# Fitting a minibinder to a deazaflavin-dependent oxidoreductase

An exposed strand bordered by hydrophobic side chains poses two problems: its backbone needs hydrogen-bond partners, while its neighbours need close nonpolar cover. Such was the site on this target, a bacterial deazaflavin-dependent oxidoreductase of the nitroreductase family. Every structure and outcome below was computed, and none was confirmed by experiment.

Target sequence: MAFPGWLARFNRRAIGLVARRFAGRLPPLAIVVHRGRRTGVEYATPVMAFATTDGYAIALTYGPDADWVQNVLVAGGCGLIRGGRWSETADARLVGVATAIGLLPPIVRPMTRANGVREVQVVDRAAGRPSGGERSSGDH

Starting binder: MEEKELAEFLEGFKAVERIVKEVALELLEELKKRGVKIAPPPKSMREDGIGDKDYVRRQLANIARNLYMYLLEQ

Predicted starting complex, target first:
Amino acid sequence: MAFPGWLARFNRRAIGLVARRFAGRLPPLAIVVHRGRRTGVEYATPVMAFATTDGYAIALTYGPDADWVQNVLVAGGCGLIRGGRWSETADARLVGVATAIGLLPPIVRPMTRANGVREVQVVDRAAGRPSGGERSSGDH
Amino acid sequence: MEEKELAEFLEGFKAVERIVKEVALELLEELKKRGVKIAPPPKSMREDGIGDKDYVRRQLANIARNLYMYLLEQ
């Protein structure tokens, strides 16, 4: 049985349990991979990324001023590792929570409000090979 | 909420939190080997002495809390 090579280091049973619970039903644990606009350095940030029809919605528990949020906005997208899969994303935008709350699963909406989330980062799934960094390639 | 029920709630949360942290931290370590760094906390948290690892642990605790609350309602 083949696994993606980078997953080989995880407790297989624990990953399976978490992945099964997230598959198509839950906003699962995800890693956003984003590039610092000033440094050019790639960073990783853990989030809860909720699947939407066209992509993903990420509630901004620490607000929109976090560097990762700004990096994703400037690049117009990010890499996303979710459910053991890499996805490229595009069309990154901030949406106020009142407008975006319907993108979140109903069961997490009260907790989103209790956490004081005011904005949601919305991204679309990129078709084929995303172009989110082509013009910013070589920027800082 | 009775003390016993609170204790059981906290034990369940800690179990979920441990799983979330194990999965996420191993992914972050693998990404680090490939040159992807853990993103630093916002300036205000850095001024309070919160380092990169503490920030990511706080993010994961929040994720685990939300996940645990979901699981309790299933």

The 74-residue binder met the site mainly through helices 1 and 3 and the loop after helix 1. Each mutant was made from and compared with the working design, the best so far, and only improvements were carried forward.

## 1. V23I and A39H

Binder Val23, in helix 1, touched target Leu29. Ala39, in the binder's loop, met target Tyr43 and formed a backbone hydrogen bond with target Ala44. With both mutations, predictions indicated, the binder might well bind far less avidly. Ile23 added target Phe22, Ala23 and Leu26, while His39 added target His34 and Asp67 but lost the hydrogen bond. That loss may have mattered, though neither side chain could be blamed alone.

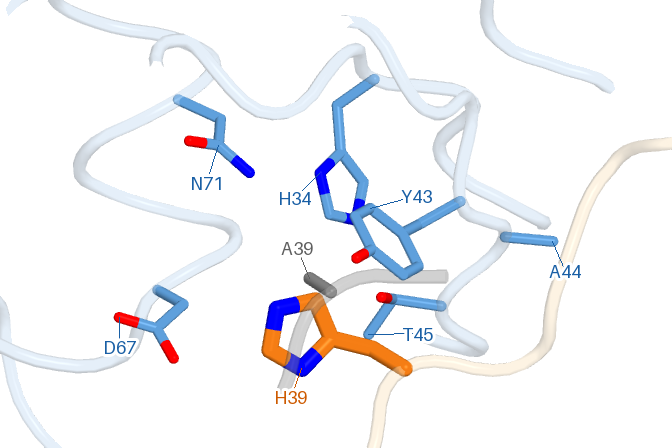
A39H, with the old side chain gray, the new one orange, and target residues including His34, Tyr43, Ala44 and Asp67 blue. Here and below, any dashes link polar atoms that lie close in one sampled model; the discussion ignores those that don't recur across predictions.

## 2. E30F, L31N and I38L

In binder helix 1, Glu30 made no lasting contact and Leu31 touched target Ile81; the loop's Ile38 grazed target Tyr43 and Ala44. According to the structural model, these mutations greatly decreased binding. The binder shifted, with Phe30 and Asn31 unengaged and Leu38 still peripheral. Polar asparagine probably suited the hydrophobic patch poorly.

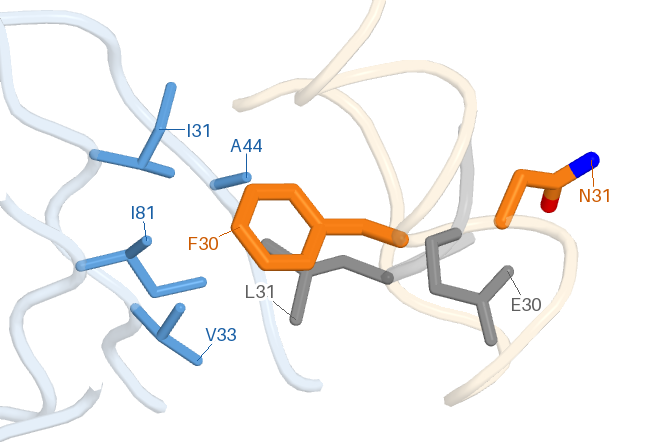
L31N and E30F near target Ile31, Val33 and Ile81, with the old binder laid onto the new pose.

## 3. L28K, I63M and Y70L

Binder Leu28, in helix 1, touched target Ile31 and Ala44. In helix 3, Ile63 nestled among target Leu29, Pro46, Val47 and Met48, and Tyr70 met target Ile107. Scoring this mutant suggested much poorer predicted binding. No reliable arrangement emerged, perhaps because three hydrophobic contacts were disturbed together, one by a charge.

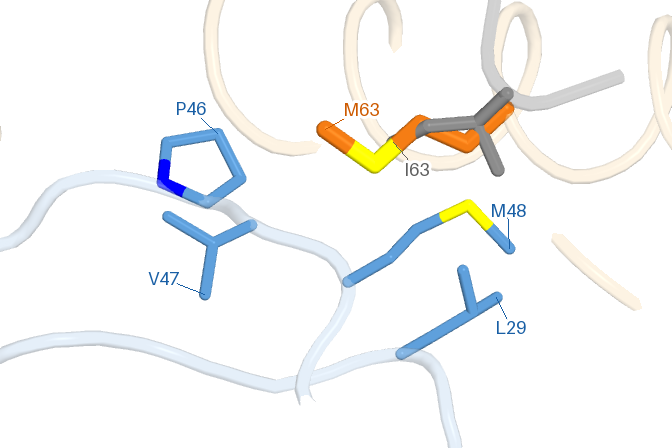
I63M with target Leu29, Pro46, Val47 and Met48.

## 4. E29D and E73D

Binder Glu29, in helix 1, had no steady partner, while Glu73, in helix 3, touched target Ile107. For this pair, the model expected binding to hold. Asp73 still reached target Ile107 and Asp29 stayed free, so shortening these acids apparently cost little.

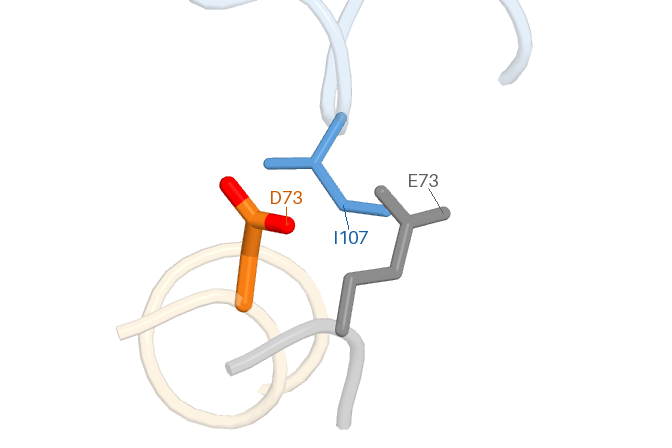
E73D beside target Ile107, with the old binder laid onto the new pose.

## 5. E30G and Q59H

Binder Glu30 was unengaged, and Gln59, in helix 3, rested against target Pro46 and Tyr62. With these mutations, the modelled binder might well bind much as before. The pose shifted, and His59 hydrogen-bonded to target Tyr62 and the backbone of target Pro46. Such bonds may only have repaid the cost of displacing water.

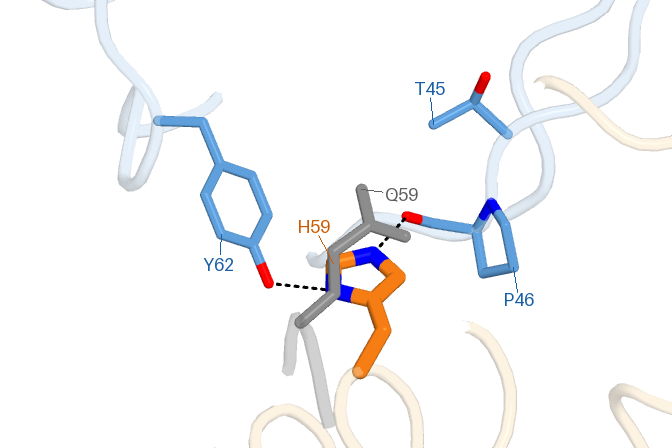
Q59H with target Thr45, Pro46 and Tyr62.

## 6. Y55Q, L60A and R65G

In binder helix 3, Tyr55 touched target Tyr62, Leu60 touched target Pro46, and Arg65 was free. According to the structural model, the mutations sharply decreased binding. The binder could not be placed reliably. Lost packing and a helix loosened by glycine were both plausible causes.

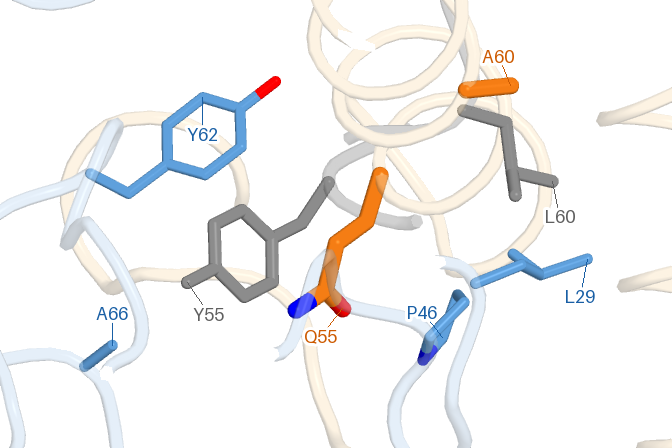
Y55Q and L60A with target Leu29, Pro46 and Tyr62.

## 7. I19A, A39H and L67M

Binder Ile19, in helix 1, lacked steady contacts, Ala39 held target Tyr43 and Ala44, and Leu67, in helix 3, grazed target Leu26. Scoring the trio suggested better predicted binding, and it became the working design.

In a shifted pose, Met67 lay against target Pro28, Leu29 and Met48, Ala19 brushed target Leu26, and binder Tyr70 gained target Pro28 and Phe50. His39 added target His34 and Asp67, this time keeping the backbone bond. Flexible methionine and an intact loop pairing may have helped together.

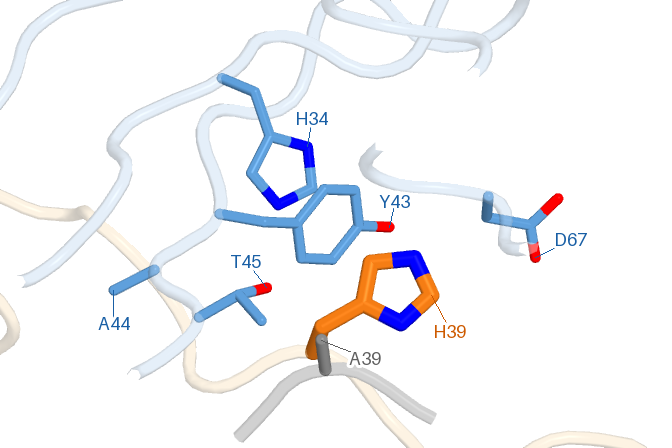
A39H with target His34, Tyr43, Ala44 and Asp67.

## 8. A15L, A24K and Y70I

In binder helix 1, Ala15 was free and Ala24 skimmed target Leu29; Tyr70 covered target Pro28, Phe50, Pro105 and Val108. For this mutant, the model expected binding to fall steeply. No dependable complex emerged. Isoleucine may have been unable to replace the broad ring, or lysine may have crowded a nonpolar surface.

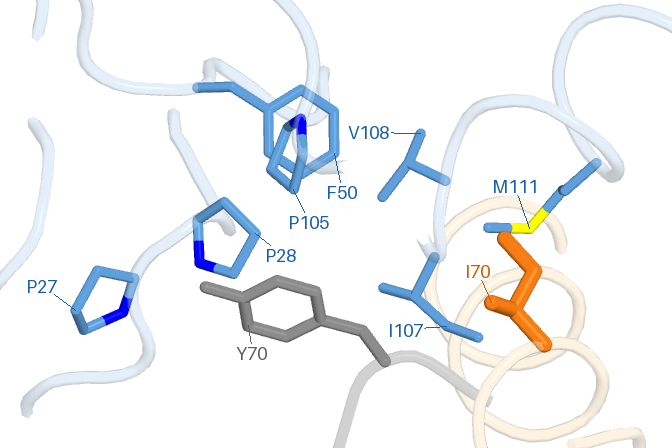
Y70I near target Pro28, Phe50, Pro105 and Val108, with the mutant laid onto the earlier pose.

## 9. A19N, V36I and Y68I

Binder Ala19 brushed target Leu26, the loop's Val36 lay along target Glu42, Tyr43 and Ala44, and Tyr68, in helix 3, was unengaged. With these mutations, the modelled binder might well bind far less avidly. Asn19 pressed against target Leu26, which binder Val23 lost; Ile36 added target Ile15 and Val33; Ile68 stayed free. Setting an amide against leucine was possibly unfavourable.

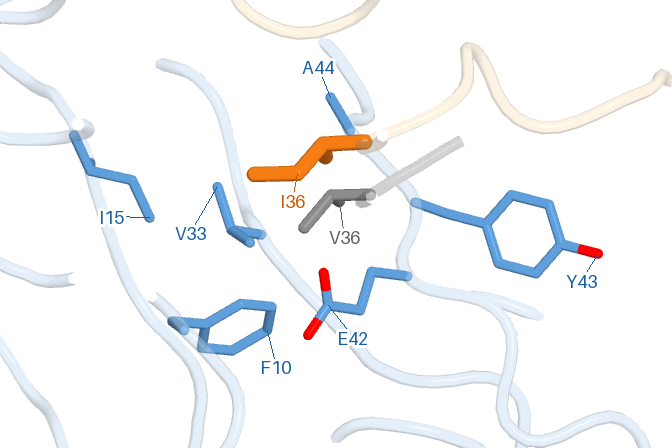
V36I with target Ile15, Val33, Glu42, Tyr43 and Ala44.

## 10. V23I, E26R and M69I

Binder Val23 touched target Gly24, Leu26 and Leu29, while Glu26 on the same helix was free and Met69, in helix 3, grazed target Ile107. According to the structural model, the mutations increased binding, and all were kept. Ile23 added target Arg25, Ile69 met target Met111, and Arg26 found no steady partner. Closer packing by either isoleucine could have explained the gain.

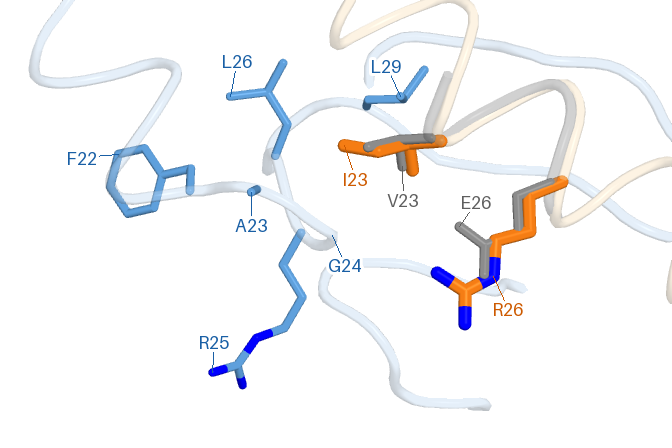
V23I and E26R with target Gly24, Arg25, Leu26 and Leu29.

## 11. L31A and M67L

Binder Leu31 covered target Ile31, Val33 and Ile81; binder Met67 covered target Leu26, Pro28, Leu29 and Met48. Scoring the pair suggested far poorer predicted binding, and placement became uncertain. Since the starting design had accommodated Leu67, trimming Leu31 seemed the likelier cause.

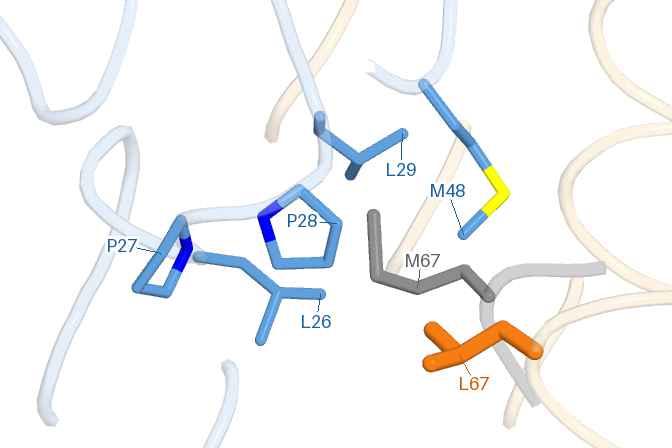
M67L with target Leu26, Pro28, Leu29 and Met48.

## 12. V56A, R57K and L71F

In binder helix 3, Val56 and Arg57 lacked lasting contacts, and Leu71 skimmed target Ile15 and Val18. For these mutations, the model expected binding to fall. Ala56 and Lys57 stayed free, and Phe71 reached target Leu17 and Leu26, but binder Met67 lost target Pro28 and binder Tyr70 lost target Pro105. The ring may have unsettled its neighbours.

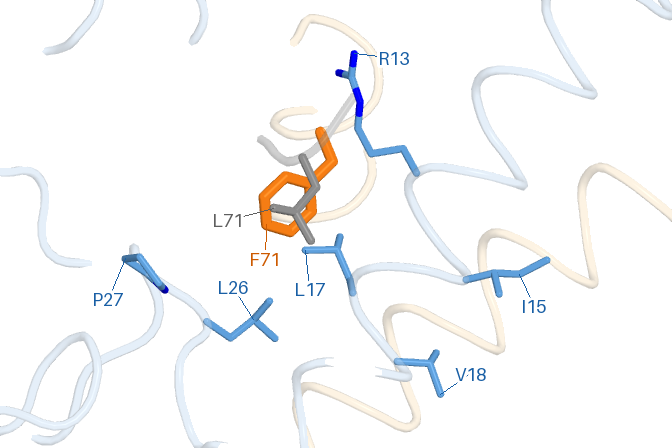
L71F with target Ile15, Leu17, Val18 and Leu26.

## 13. E11Q, Y68R and L71I

Binder Glu11, in helix 1, was free, Tyr68 now hydrogen-bonded to target Asn11, and Leu71 skimmed target Ile15 and Val18. With these mutations, predictions indicated, the binder might well bind less avidly. The pose moved, Gln11 grazed target Arg21, and neither Arg68 nor Ile71 engaged. Poorer seating of this end of helix 3 was a possible reason.

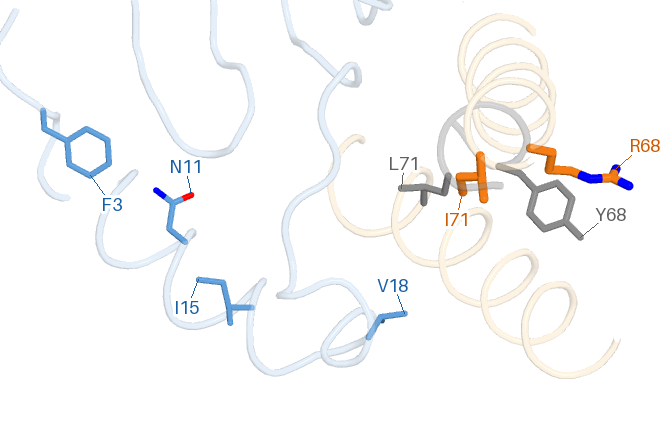
Y68R and L71I with target Phe3, Asn11, Ile15 and Val18.

## 14. K21Q and I38P

Binder Lys21, in helix 1, had no steady partner, and Ile38 lightly touched target Tyr43 and Ala44. According to the structural model, the pair increased binding, and it entered the working design. Neither new residue gained contacts, and binder Lys37 lost a backbone bond to target Glu42, so contacts did not explain the result. Proline may have stiffened the loop favourably.

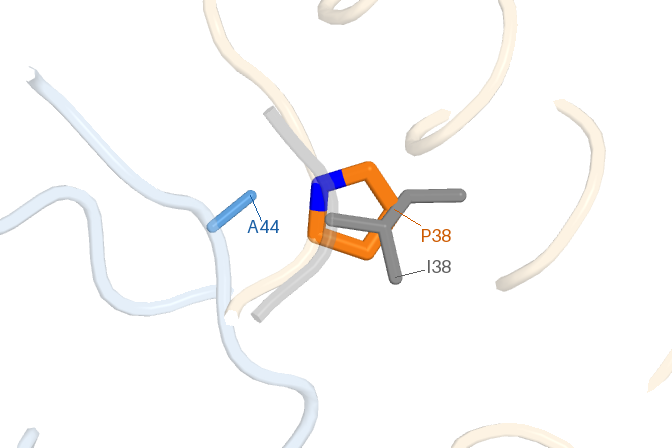
I38P beside target Ala44.

## 15. A15R, V20L and H39K

In binder helix 1, Ala15 brushed target Ile15 and Val18, and Val20 touched target Leu29; His39 engaged target His34, Tyr43, Ala44 and Asp67. Scoring this mutant suggested much poorer predicted binding. No trustworthy pose remained. Bulkier residues may have crowded helix 1, or lysine may have lacked the ring's fit.

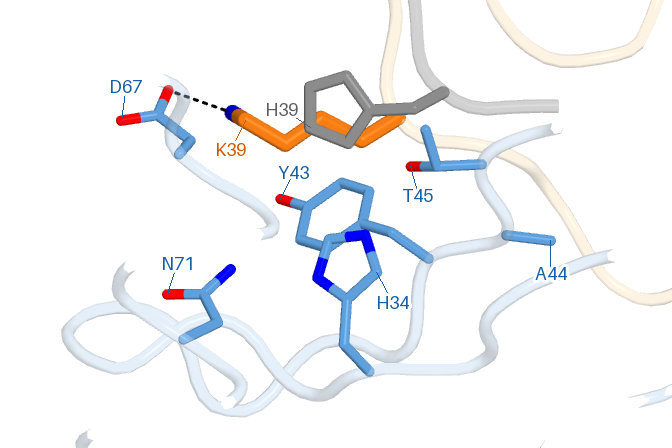
H39K with target His34, Tyr43, Ala44 and Asp67.

## 16. E11K, N66R and L72A

Binder Glu11 grazed target Ile15. In helix 3, Asn66 touched target Met48 and hydrogen-bonded to target Asn115, while Leu72 met target Leu7 and Phe10. For these mutations, the model expected binding to hold, so the working design stayed. Arg66 lay against target Met48, Thr61 and Met111, while Lys11 and Ala72 were free and binder Tyr68 lost its hydrogen bond. New helix 1 contacts in the shifted pose perhaps offset the losses.

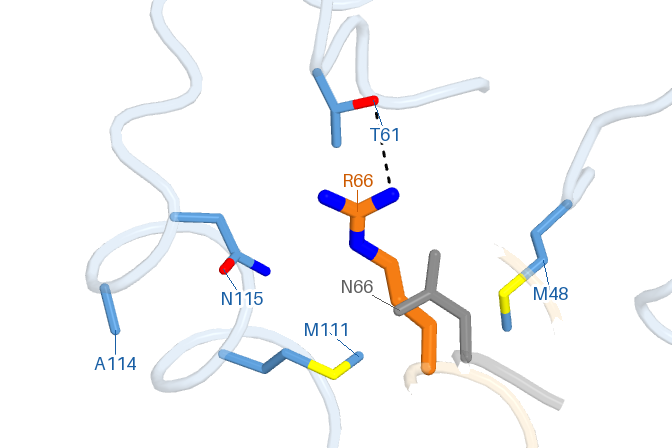
N66R with target Met48, Thr61, Met111 and Asn115.

## The final design and what the target wanted

Mutant 14 was the best overall, with far better predicted binding than the start. It carried I19A, K21Q, V23I, E26R, I38P, A39H, L67M and M69I.

Final binder: MEEKELAEFLEGFKAVERAVQEIALRLLEELKKRGVKPHPPPKSMREDGIGDKDYVRRQLANIARNMYIYLLEQ

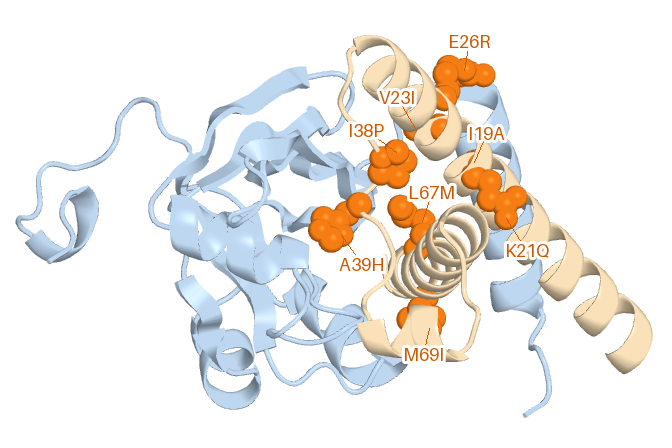
The final complex, with the target pale blue, the binder pale orange and side chains that differ from the start as orange spheres.

Because mutations always came in groups, preferences at single positions remained inferences. The predictions favoured hydrophobic cover around target Leu29, supplied by binder Val20, Ile23, Ile63 and flexible Met67. They also favoured a large aliphatic residue at binder position 31, facing target Ile81, and an aromatic ring at binder position 70, over target Pro28 and Phe50. In the binder's loop, they favoured Pro38 followed by His39, with the backbone bonded to target Ala44.

The predictions disfavoured mutants that shrank binder Leu31 or Leu60, replaced its Tyr70 or Leu71, or put polar or charged groups against nonpolar surfaces at binder positions 15, 19, 24 or 28. Extra contacts and hydrogen bonds alone did not ensure a predicted gain; the favoured designs kept both the hydrophobic cover and the backbone pairing.